Edits to a minibinder against ComFB

The target was competence protein ComFB from a Spirochaetota bacterium.

Target sequence: MLEIKNIVEDIVIKQIEELEDARTEEITENQKKEIAAYVLNRIKPMYITSNKGFTNAIAKFQNDPQFMADVMMKISDALKIVKKSTPKENPSIKFEREKLYYVFPKIYGRVLSSKTLQPITKATVYLYINDILVESTFQLWKNPTEILPIDNGFFSFAPKPILATPPYEKRTFIIKINIQREDNVSDKIIFYDLSPSTLNNIKTDFHENVLQLEDIYVPF

Starting binder sequence: SPEDYEAVYLILDRNMKRFLAQTEAEAARNGISAAETKRRKDRVMGIFMKALLELQIEYDELYLLN

The two are predicted to dock like this:
């Protein structure tokens, strides 16, 4: 008996399962099926026999960053259609369209050991801006954050905007990345200039919205 | 819901980190120069950050801006 298999199906299902694990509310089995169907009907299928092409084709798609990003965005679209929202889980924090804010970039960095020249496998990383442990725009995007072995030394932050007040001047902020592992501590300090802007003027150019730090070496 | 957006954001961020690590490993295995490795990593970040920023614009419009 010849079997054919849509390898894209396995990739999509795995991403839905990772999404479910990241959430506190469960996604029902029927919802998962509806999300999967929505996504699979909107991407090009790849049917392969079990003999030759399966391993190579899966690796090709799983190693394609554009494909994987597109799958997640289609899952996001599906969630809007498949799930009912409950009104009782609204975030309490609101921003005003007409006001000006100091809008921080997403901050990305990597921690390596200067002893081993390898990524650190476990650490807690704190983000301070002007000596304040800042809140994140997203509740699930924690500060402090943990670096685990699967992270390969990478960390990220999404700091919340700060309300600007008159005279709306350009300000220099002191960004401190505090890296802790057991009893060891290391700090990286960055000066970052921001002018106030509105939140609805966010640009999609990654160079203007991301602060990509050079690798940070710690002596532990 | 806000939680759905945040979960998608976290998975995109996690996937970006996985691809960055993969890029480093491939570069080491294949003897790719540091300059070319950085270019490849920048391409990965560009792909995922475009998605993350689009998602943030939607999230802000629905839940944060009133």
């Amino acid at each position: 008996m010849l079997e054919i298999k849509n390898i894209v199906e396995d990739i999509v299902i795995k991403q839905i399962e990772e999404l479910e694990d990241a959430r506190t509310e469960e996604i029902t089995e029927n919802q998962k099926k509806e999300i999967a169907a929505y996504v699979l009907n909107r991407i090009k299928p790849m049917y392969i026999t079990s003999n030759k092409g399966f391993t190579n084709a899966i690796a090709k798609f799983q190693n394609d960053p554009q494909f994987m990003a597109d799958v997640m965005m289609k899952i996001s679209d599906a969630l809007k259609i498949v799930k009912k929202s409950t009104p009782k889980e609204n975030p309490s924090i609101k921003f005003e369209r007409e006001k000006l804010y100091y809008v921080f970039p997403k901050i990305y960095g990597r921690v390596l050991s200067s002893k081993t020249l390898q990524p650190i496998t476990k650490a807690t990383v704190y983000l301070y801006i002007n000596d304040i442990l800042v809140e994140s725009t997203f509740q699930l995007w924690k500060n402090p954050t943990e670096i685990l072995p699967i992270d390969n030394g990478f960390f990220s932050f999404a700091p919340k905007p700060i309300l600007a007040t008159p005279p709306y001047e350009k300000r220099t902020f002191i960004i401190k990345i505090n890296i802790q592992r057991e009893d060891n501590v290391s700090d990286k300090i960055i000066f970052y200039d921001l002018s106030p802007s509105t939140l609805n003027n966010i640009k999609t150019d990654f160079h203007e919205n991301v602060l990509q730090l050079e690798d940070i070496y710690v002596p532990f | 819901s806000p939680e759905d957006y945040e979960a998608v954001y976290l998975i995109l961020d996690r996937n970006m980190k996985r691809f960055l690590a993969q890029t480093e490993a491939e570069a080491a295995r294949n003897g790719i120069s540091a300059a070319e490795t950085k270019r490849r990593k920048d391409r990965v970040m560009g792909i995922f950050m475009k998605a993350l920023l689009e998602l943030q614009i939607e999230y802000d419009e629905l839940y944060l801006l009133n």

Every structure and effect on binding described here was computed rather than measured.

The first trial made the binder edits Glu3Asp and Gly46Ala, and ranked level with the starting design, which remained the running best. Asp3 kept hydrogen bonding to target Thr24 and added a salt bridge to target Arg23, while Ala46 reached target Phe206. Packing lost at target Lys80 and Lys83 may have offset these gains.

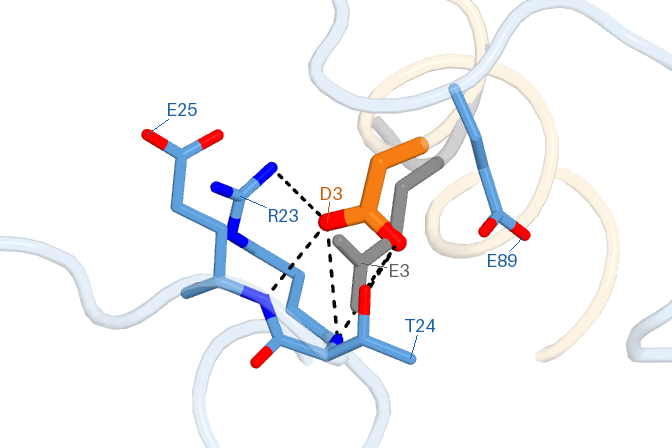
Glu3Asp is shown with the old side chain gray, the new one orange, and target residues including Arg23, Thr24 and Glu25 blue. Here and below, any dashes link polar atoms that lie close in one sampled model; the text follows the consensus of the predictions, so the two can differ.

Ala7Glu with Phe19Lys was predicted to diminish binding greatly. Ala7 had rested against target Leu19 and Arg23, and Phe19 against target residues Gln62 to Pro65 and Met68. The edited binder could not be placed reliably, so a penalty for putting charges at these packed positions is only an inference.

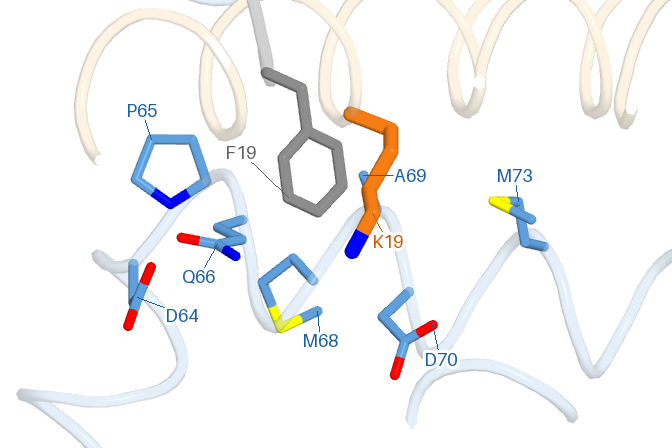
Phe19Lys is shown with target Asp64, Pro65 and Met68.

Ala7Val, Leu12Ile and Tyr63Asp together ranked far worse. Val7 added contact with target Ala22, and Ile12 still met target Met72. Asp63 lost a backbone hydrogen bond to target Lys94 and lay near target Glu89. Charge repulsion could have contributed, as could the poor helix-forming tendency of beta-branched valine.

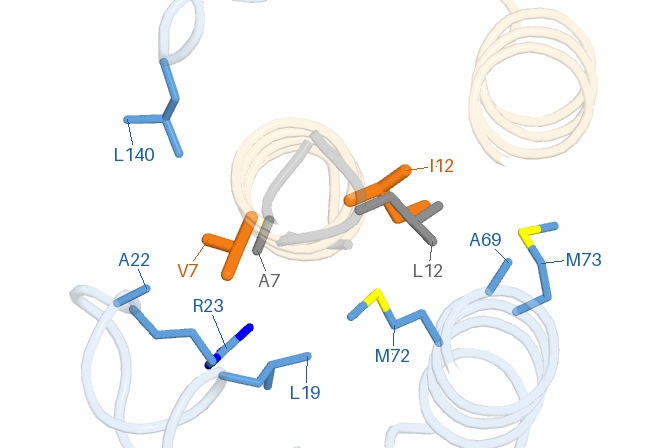
Ala7Val and Leu12Ile appear with target Leu19, Ala22, Arg23 and Met72.

The next trial combined Glu6Asp, Phe19Trp and Leu64Val, and ranked worse. The shorter Asp6 hydrogen bonded to the target backbone at Gln139 but no longer at Leu140, and Trp19 lost target Met68. Val64 preserved the contacts with target Phe95, making the other two edits likelier causes.

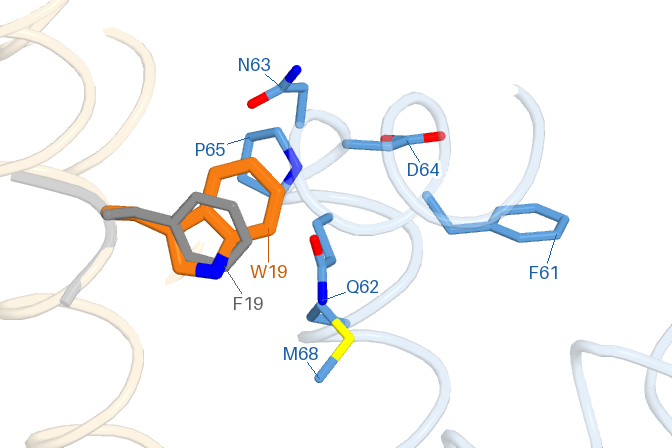
Phe19Trp appears with target Gln62, Pro65 and Met68.

Ala7Gln, Lys17Ile and Glu58Phe left predicted binding about unchanged. Gln7 touched target Leu19 but not Arg23. Ile17 traded a hydrogen bond with target Ser156 for packing against target Tyr108 and Asp151, and Phe58 leaned on target Lys80 where a salt bridge had been. New packing may have balanced the lost polar bonds.

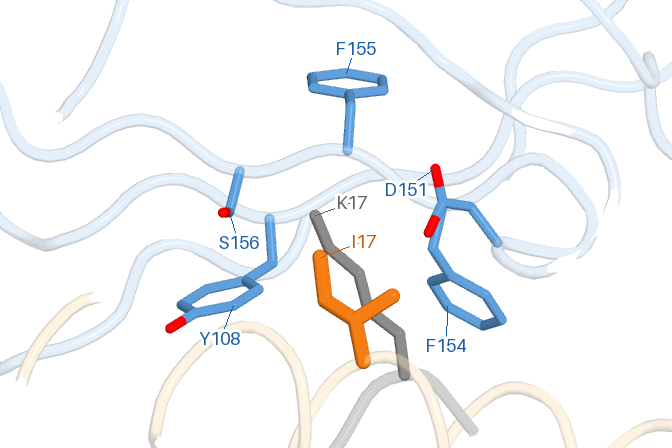
Lys17Ile is shown with target Tyr108, Phe154 and Ser156.

Pro2Ala with Asp60Tyr was predicted to boost binding, and this design became the running best. Asp60, in the second helix, had only grazed target Ile202, whereas Tyr60 lay against target Thr137 and Leu199 and hydrogen bonded to the threonine. A ring bearing a hydroxyl plausibly suited this partly nonpolar patch. Ala2 gave up contact with target Pro91, but neither edit was tested alone.

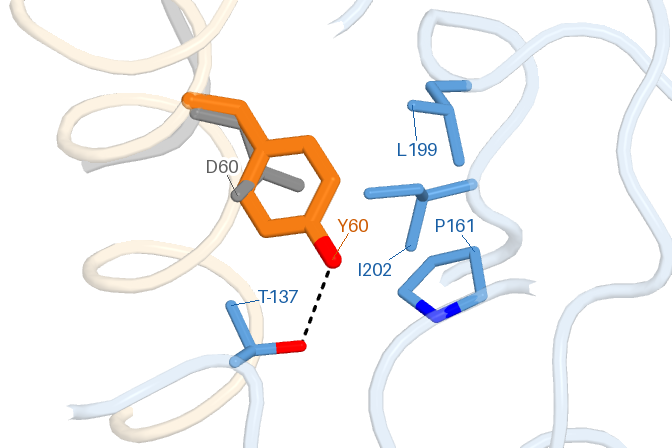
Asp60Tyr is shown with target Thr137, Leu199 and Ile202.

On that background, Asn15Tyr, Asp42Glu and Leu64Val ranked better, and all three were carried forward. In the first helix, Asn15 had hydrogen bonded to target Gln15. Tyr15 spread across target Gln15, Glu18 and Met68 and hydrogen bonded to Glu18. Glu42 and Val64 kept their predecessors' contacts with target Phe206 and Phe95, respectively. The broader contact of tyrosine offers a possible explanation, although the gain belonged to the set.

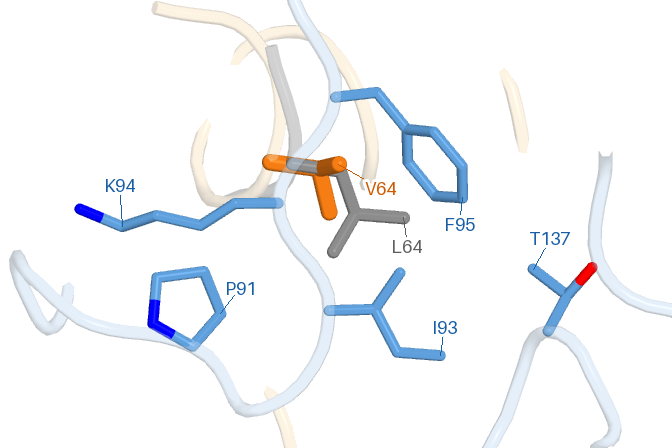
Leu64Val appears with target Pro91, Lys94 and Phe95.

Asp13Leu, Leu20Trp and Glu58Ile ranked worse than this new running best. Leu13 touched target Tyr108 and Trp141 but could not reproduce the aspartate's hydrogen bonds to target Tyr108 and Ser156. Ile58 lost the salt bridge to target Lys80. Trp20 added contact with target Arg110, apparently too little to compensate.

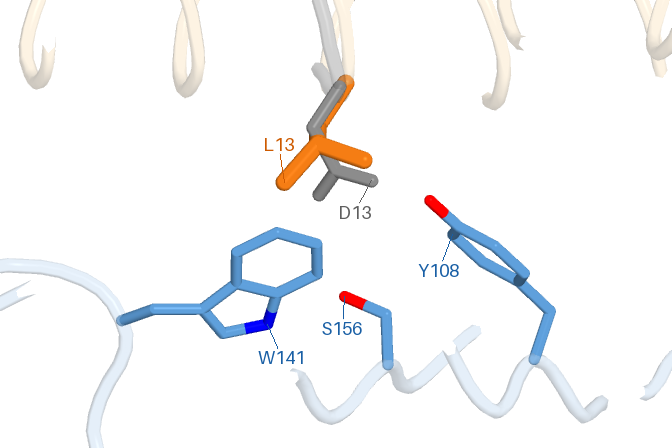
Asp13Leu is shown with target Tyr108, Trp141 and Ser156.

A trial of Tyr5Phe, Ala7Tyr and Leu55Ile was predicted to diminish binding sharply. Phe5 and Ile55 kept their respective target partners, Lys80 and Met73. Tyr7 reached target Ala22 and Leu140, while nearby binder residues Glu3, Asp4 and Val8 each lost contact. The bulky ring may have disturbed the seating of the first helix.

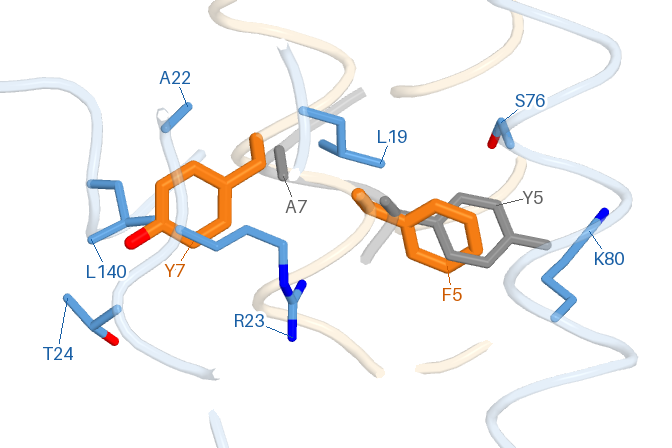
Ala7Tyr and Tyr5Phe appear with target Ala22, Arg23, Lys80 and Leu140.

With Met49Glu and Ile57Leu, the ranking hardly moved, and the running best stood. Glu49 retained target Phe206 and Val210 but lost the methionine's packing against target Lys106 and Tyr108. Leu57 still met target Ile202. The lost packing therefore seemed dispensable.

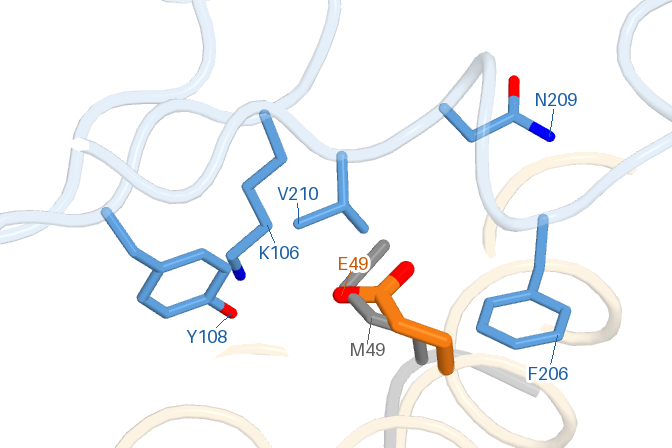
Met49Glu is shown with target Tyr108, Phe206 and Val210.

Pairing Met49Glu with Thr23Ile made no appreciable difference to predicted binding, and neither edit was kept. Binder position 23 had no stable target contact before or after. Here Glu49 formed a salt bridge with target Lys106, whose benefit may have been cancelled by the cost of stripping water from the charges.

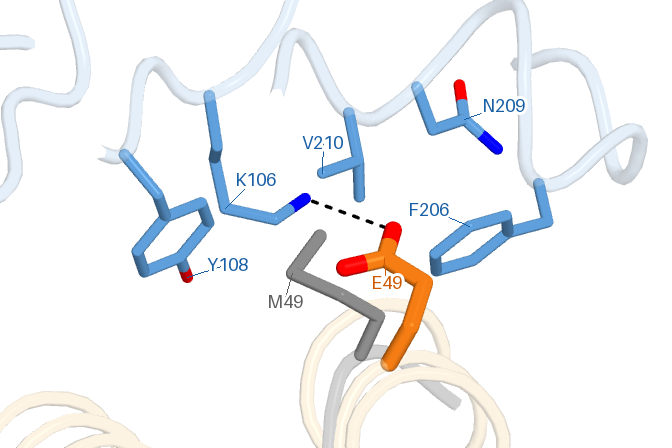
Met49Glu appears with target Lys106, Phe206 and Asn209.

Phe19Tyr and Leu20Phe ranked about even with the running best, which stayed in place. Tyr19 hydrogen bonded to the backbone of target Gln62 but gave up packing there and at target Asp64 and Met68, perhaps an even exchange. Phe20 met target Phe154, as leucine had.

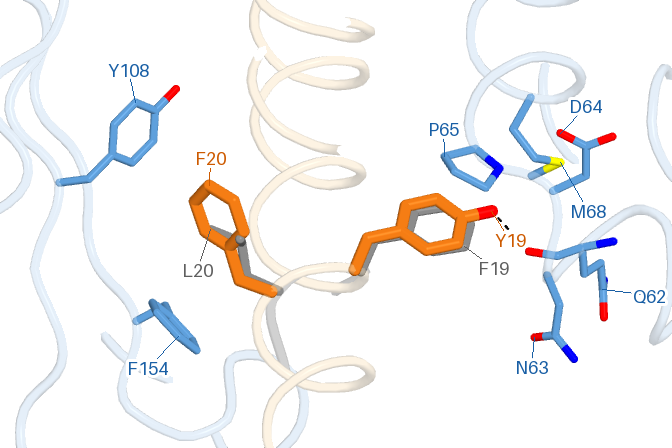
Phe19Tyr and Leu20Phe are shown with target Gln62, Pro65 and Phe154.

Glu3Lys, Glu6Leu and Asn66Asp were together predicted to diminish binding. Lys3 lost the hydrogen bonds to target Thr24 and the packing against target Arg23. Leu6 still touched target Phe138 and Leu140, but its side chain could not hydrogen bond to that loop's backbone. Asp66 lost a backbone hydrogen bond to target Arg97. Each edit removed polar anchoring, which probably accounted for the decline.

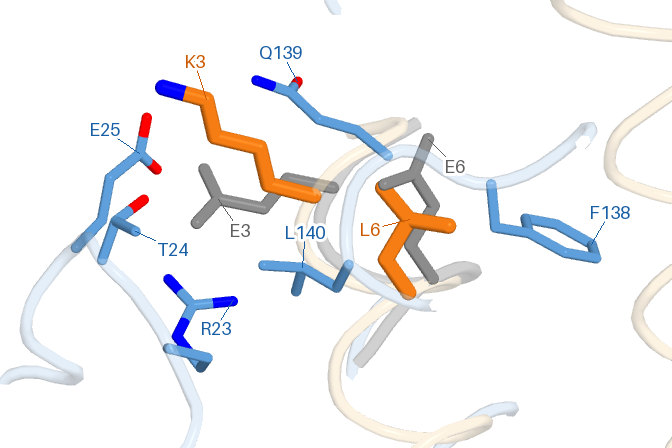
Glu6Leu and Glu3Lys appear with target Arg23, Thr24, Gln139 and Leu140.

The combination of Ala7Arg, Gln22Tyr and Glu42Ser ranked far worse. Arg7 hydrogen bonded to the backbone of target Ala22 but brought positive charge close to target Arg23. Tyr22 stayed against target Asn63, while the short Ser42 scarcely reached target Phe206. Repulsion and lost packing may both have mattered.

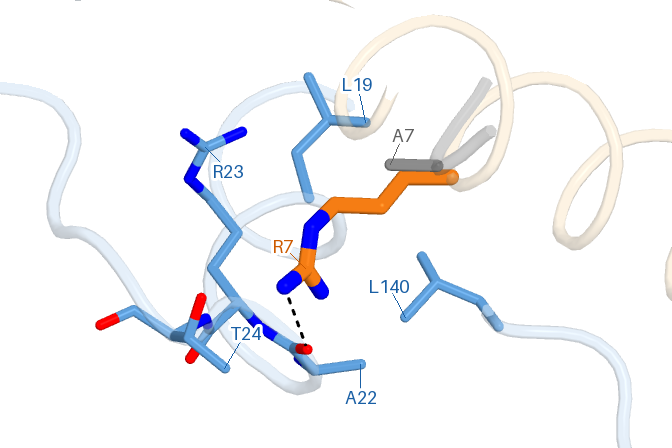
Ala7Arg is shown with target Leu19, Ala22 and Arg23.

Asp13Ser, Lys50Gln and Ala51Ile were predicted to diminish binding substantially. Ser13 kept hydrogen bonds to target Tyr108 and Ser156, binder position 50 remained without a stable partner, and Ile51 touched target Ala69 as well as Met73. These contacts did not explain the large drop. Loss of the aspartate's charge and crowding by isoleucine were both possibilities.

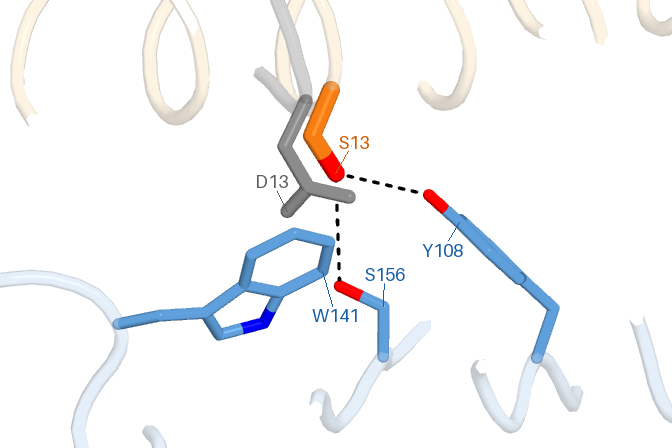
Asp13Ser appears with target Tyr108, Trp141 and Ser156.

Tyr15Asn with Lys50Arg ranked worse. Asn15 regained its hydrogen bond to target Gln15 but surrendered the ring's packing and the hydrogen bond to target Glu18. Since Arg50, like the lysine, made no lasting target contact, the result supported the inference that Tyr15 contributed to predicted binding.

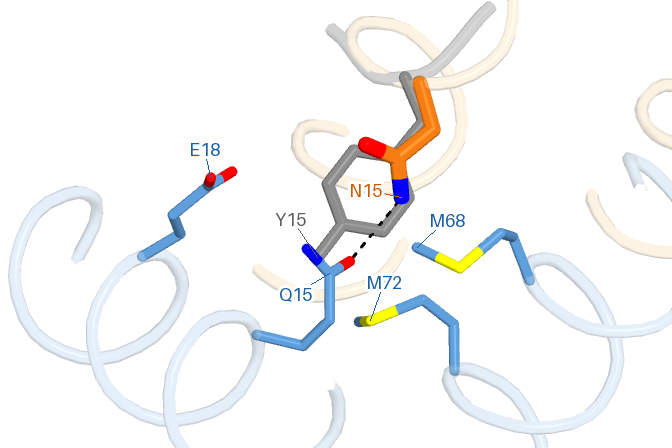
Tyr15Asn is shown with target Gln15, Glu18 and Met68.

The best design overall came from the seventh trial and carried Pro2Ala, Asn15Tyr, Asp42Glu, Asp60Tyr and Leu64Val. It ranked better than the start, and its interface was predicted with confidence.

Final binder sequence: SAEDYEAVYLILDRYMKRFLAQTEAEAARNGISAAETKRRKERVMGIFMKALLELQIEYYELYVLN

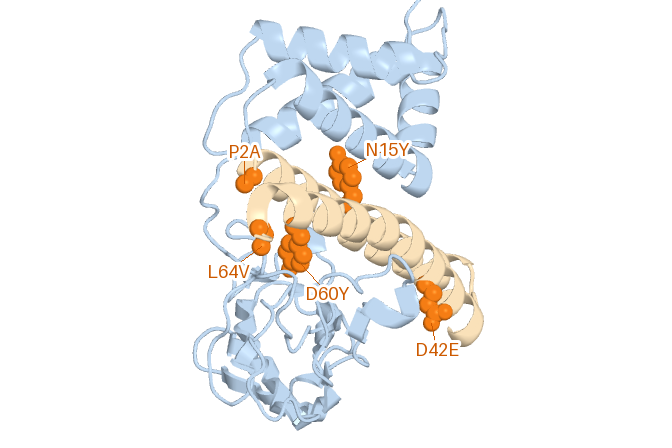
The final complex is shown with the target pale blue, the binder pale orange and the side chains that differ from the start as orange spheres.

Against this target, the predictions favored designs with tyrosines on patches of mixed polarity: binder position 15 against target Gln15, Glu18 and Met68, and position 60 against target Thr137, Leu199 and Ile202. They also favored keeping the binder's acidic hydrogen-bond acceptors: Glu or Asp at position 3 for target Thr24, Glu6 for the target backbone at Gln139 and Leu140, and Asp13 for target Tyr108 and Ser156. Binder position 19 accepted Phe or Tyr against target Pro65, and position 49 accepted Met or Glu against target Phe206.

Alanine was the safest choice at binder position 7, beside target Arg23. Glutamine was tolerated there, but every design with Glu, Val, Tyr or Arg ranked far worse. The predictions also disfavored designs with Lys or Trp at binder position 19, an acid at position 63 near target Glu89, or the acids removed from binder positions 3, 6 and 13. Because edits always came in groups, each single-position preference remains an inference.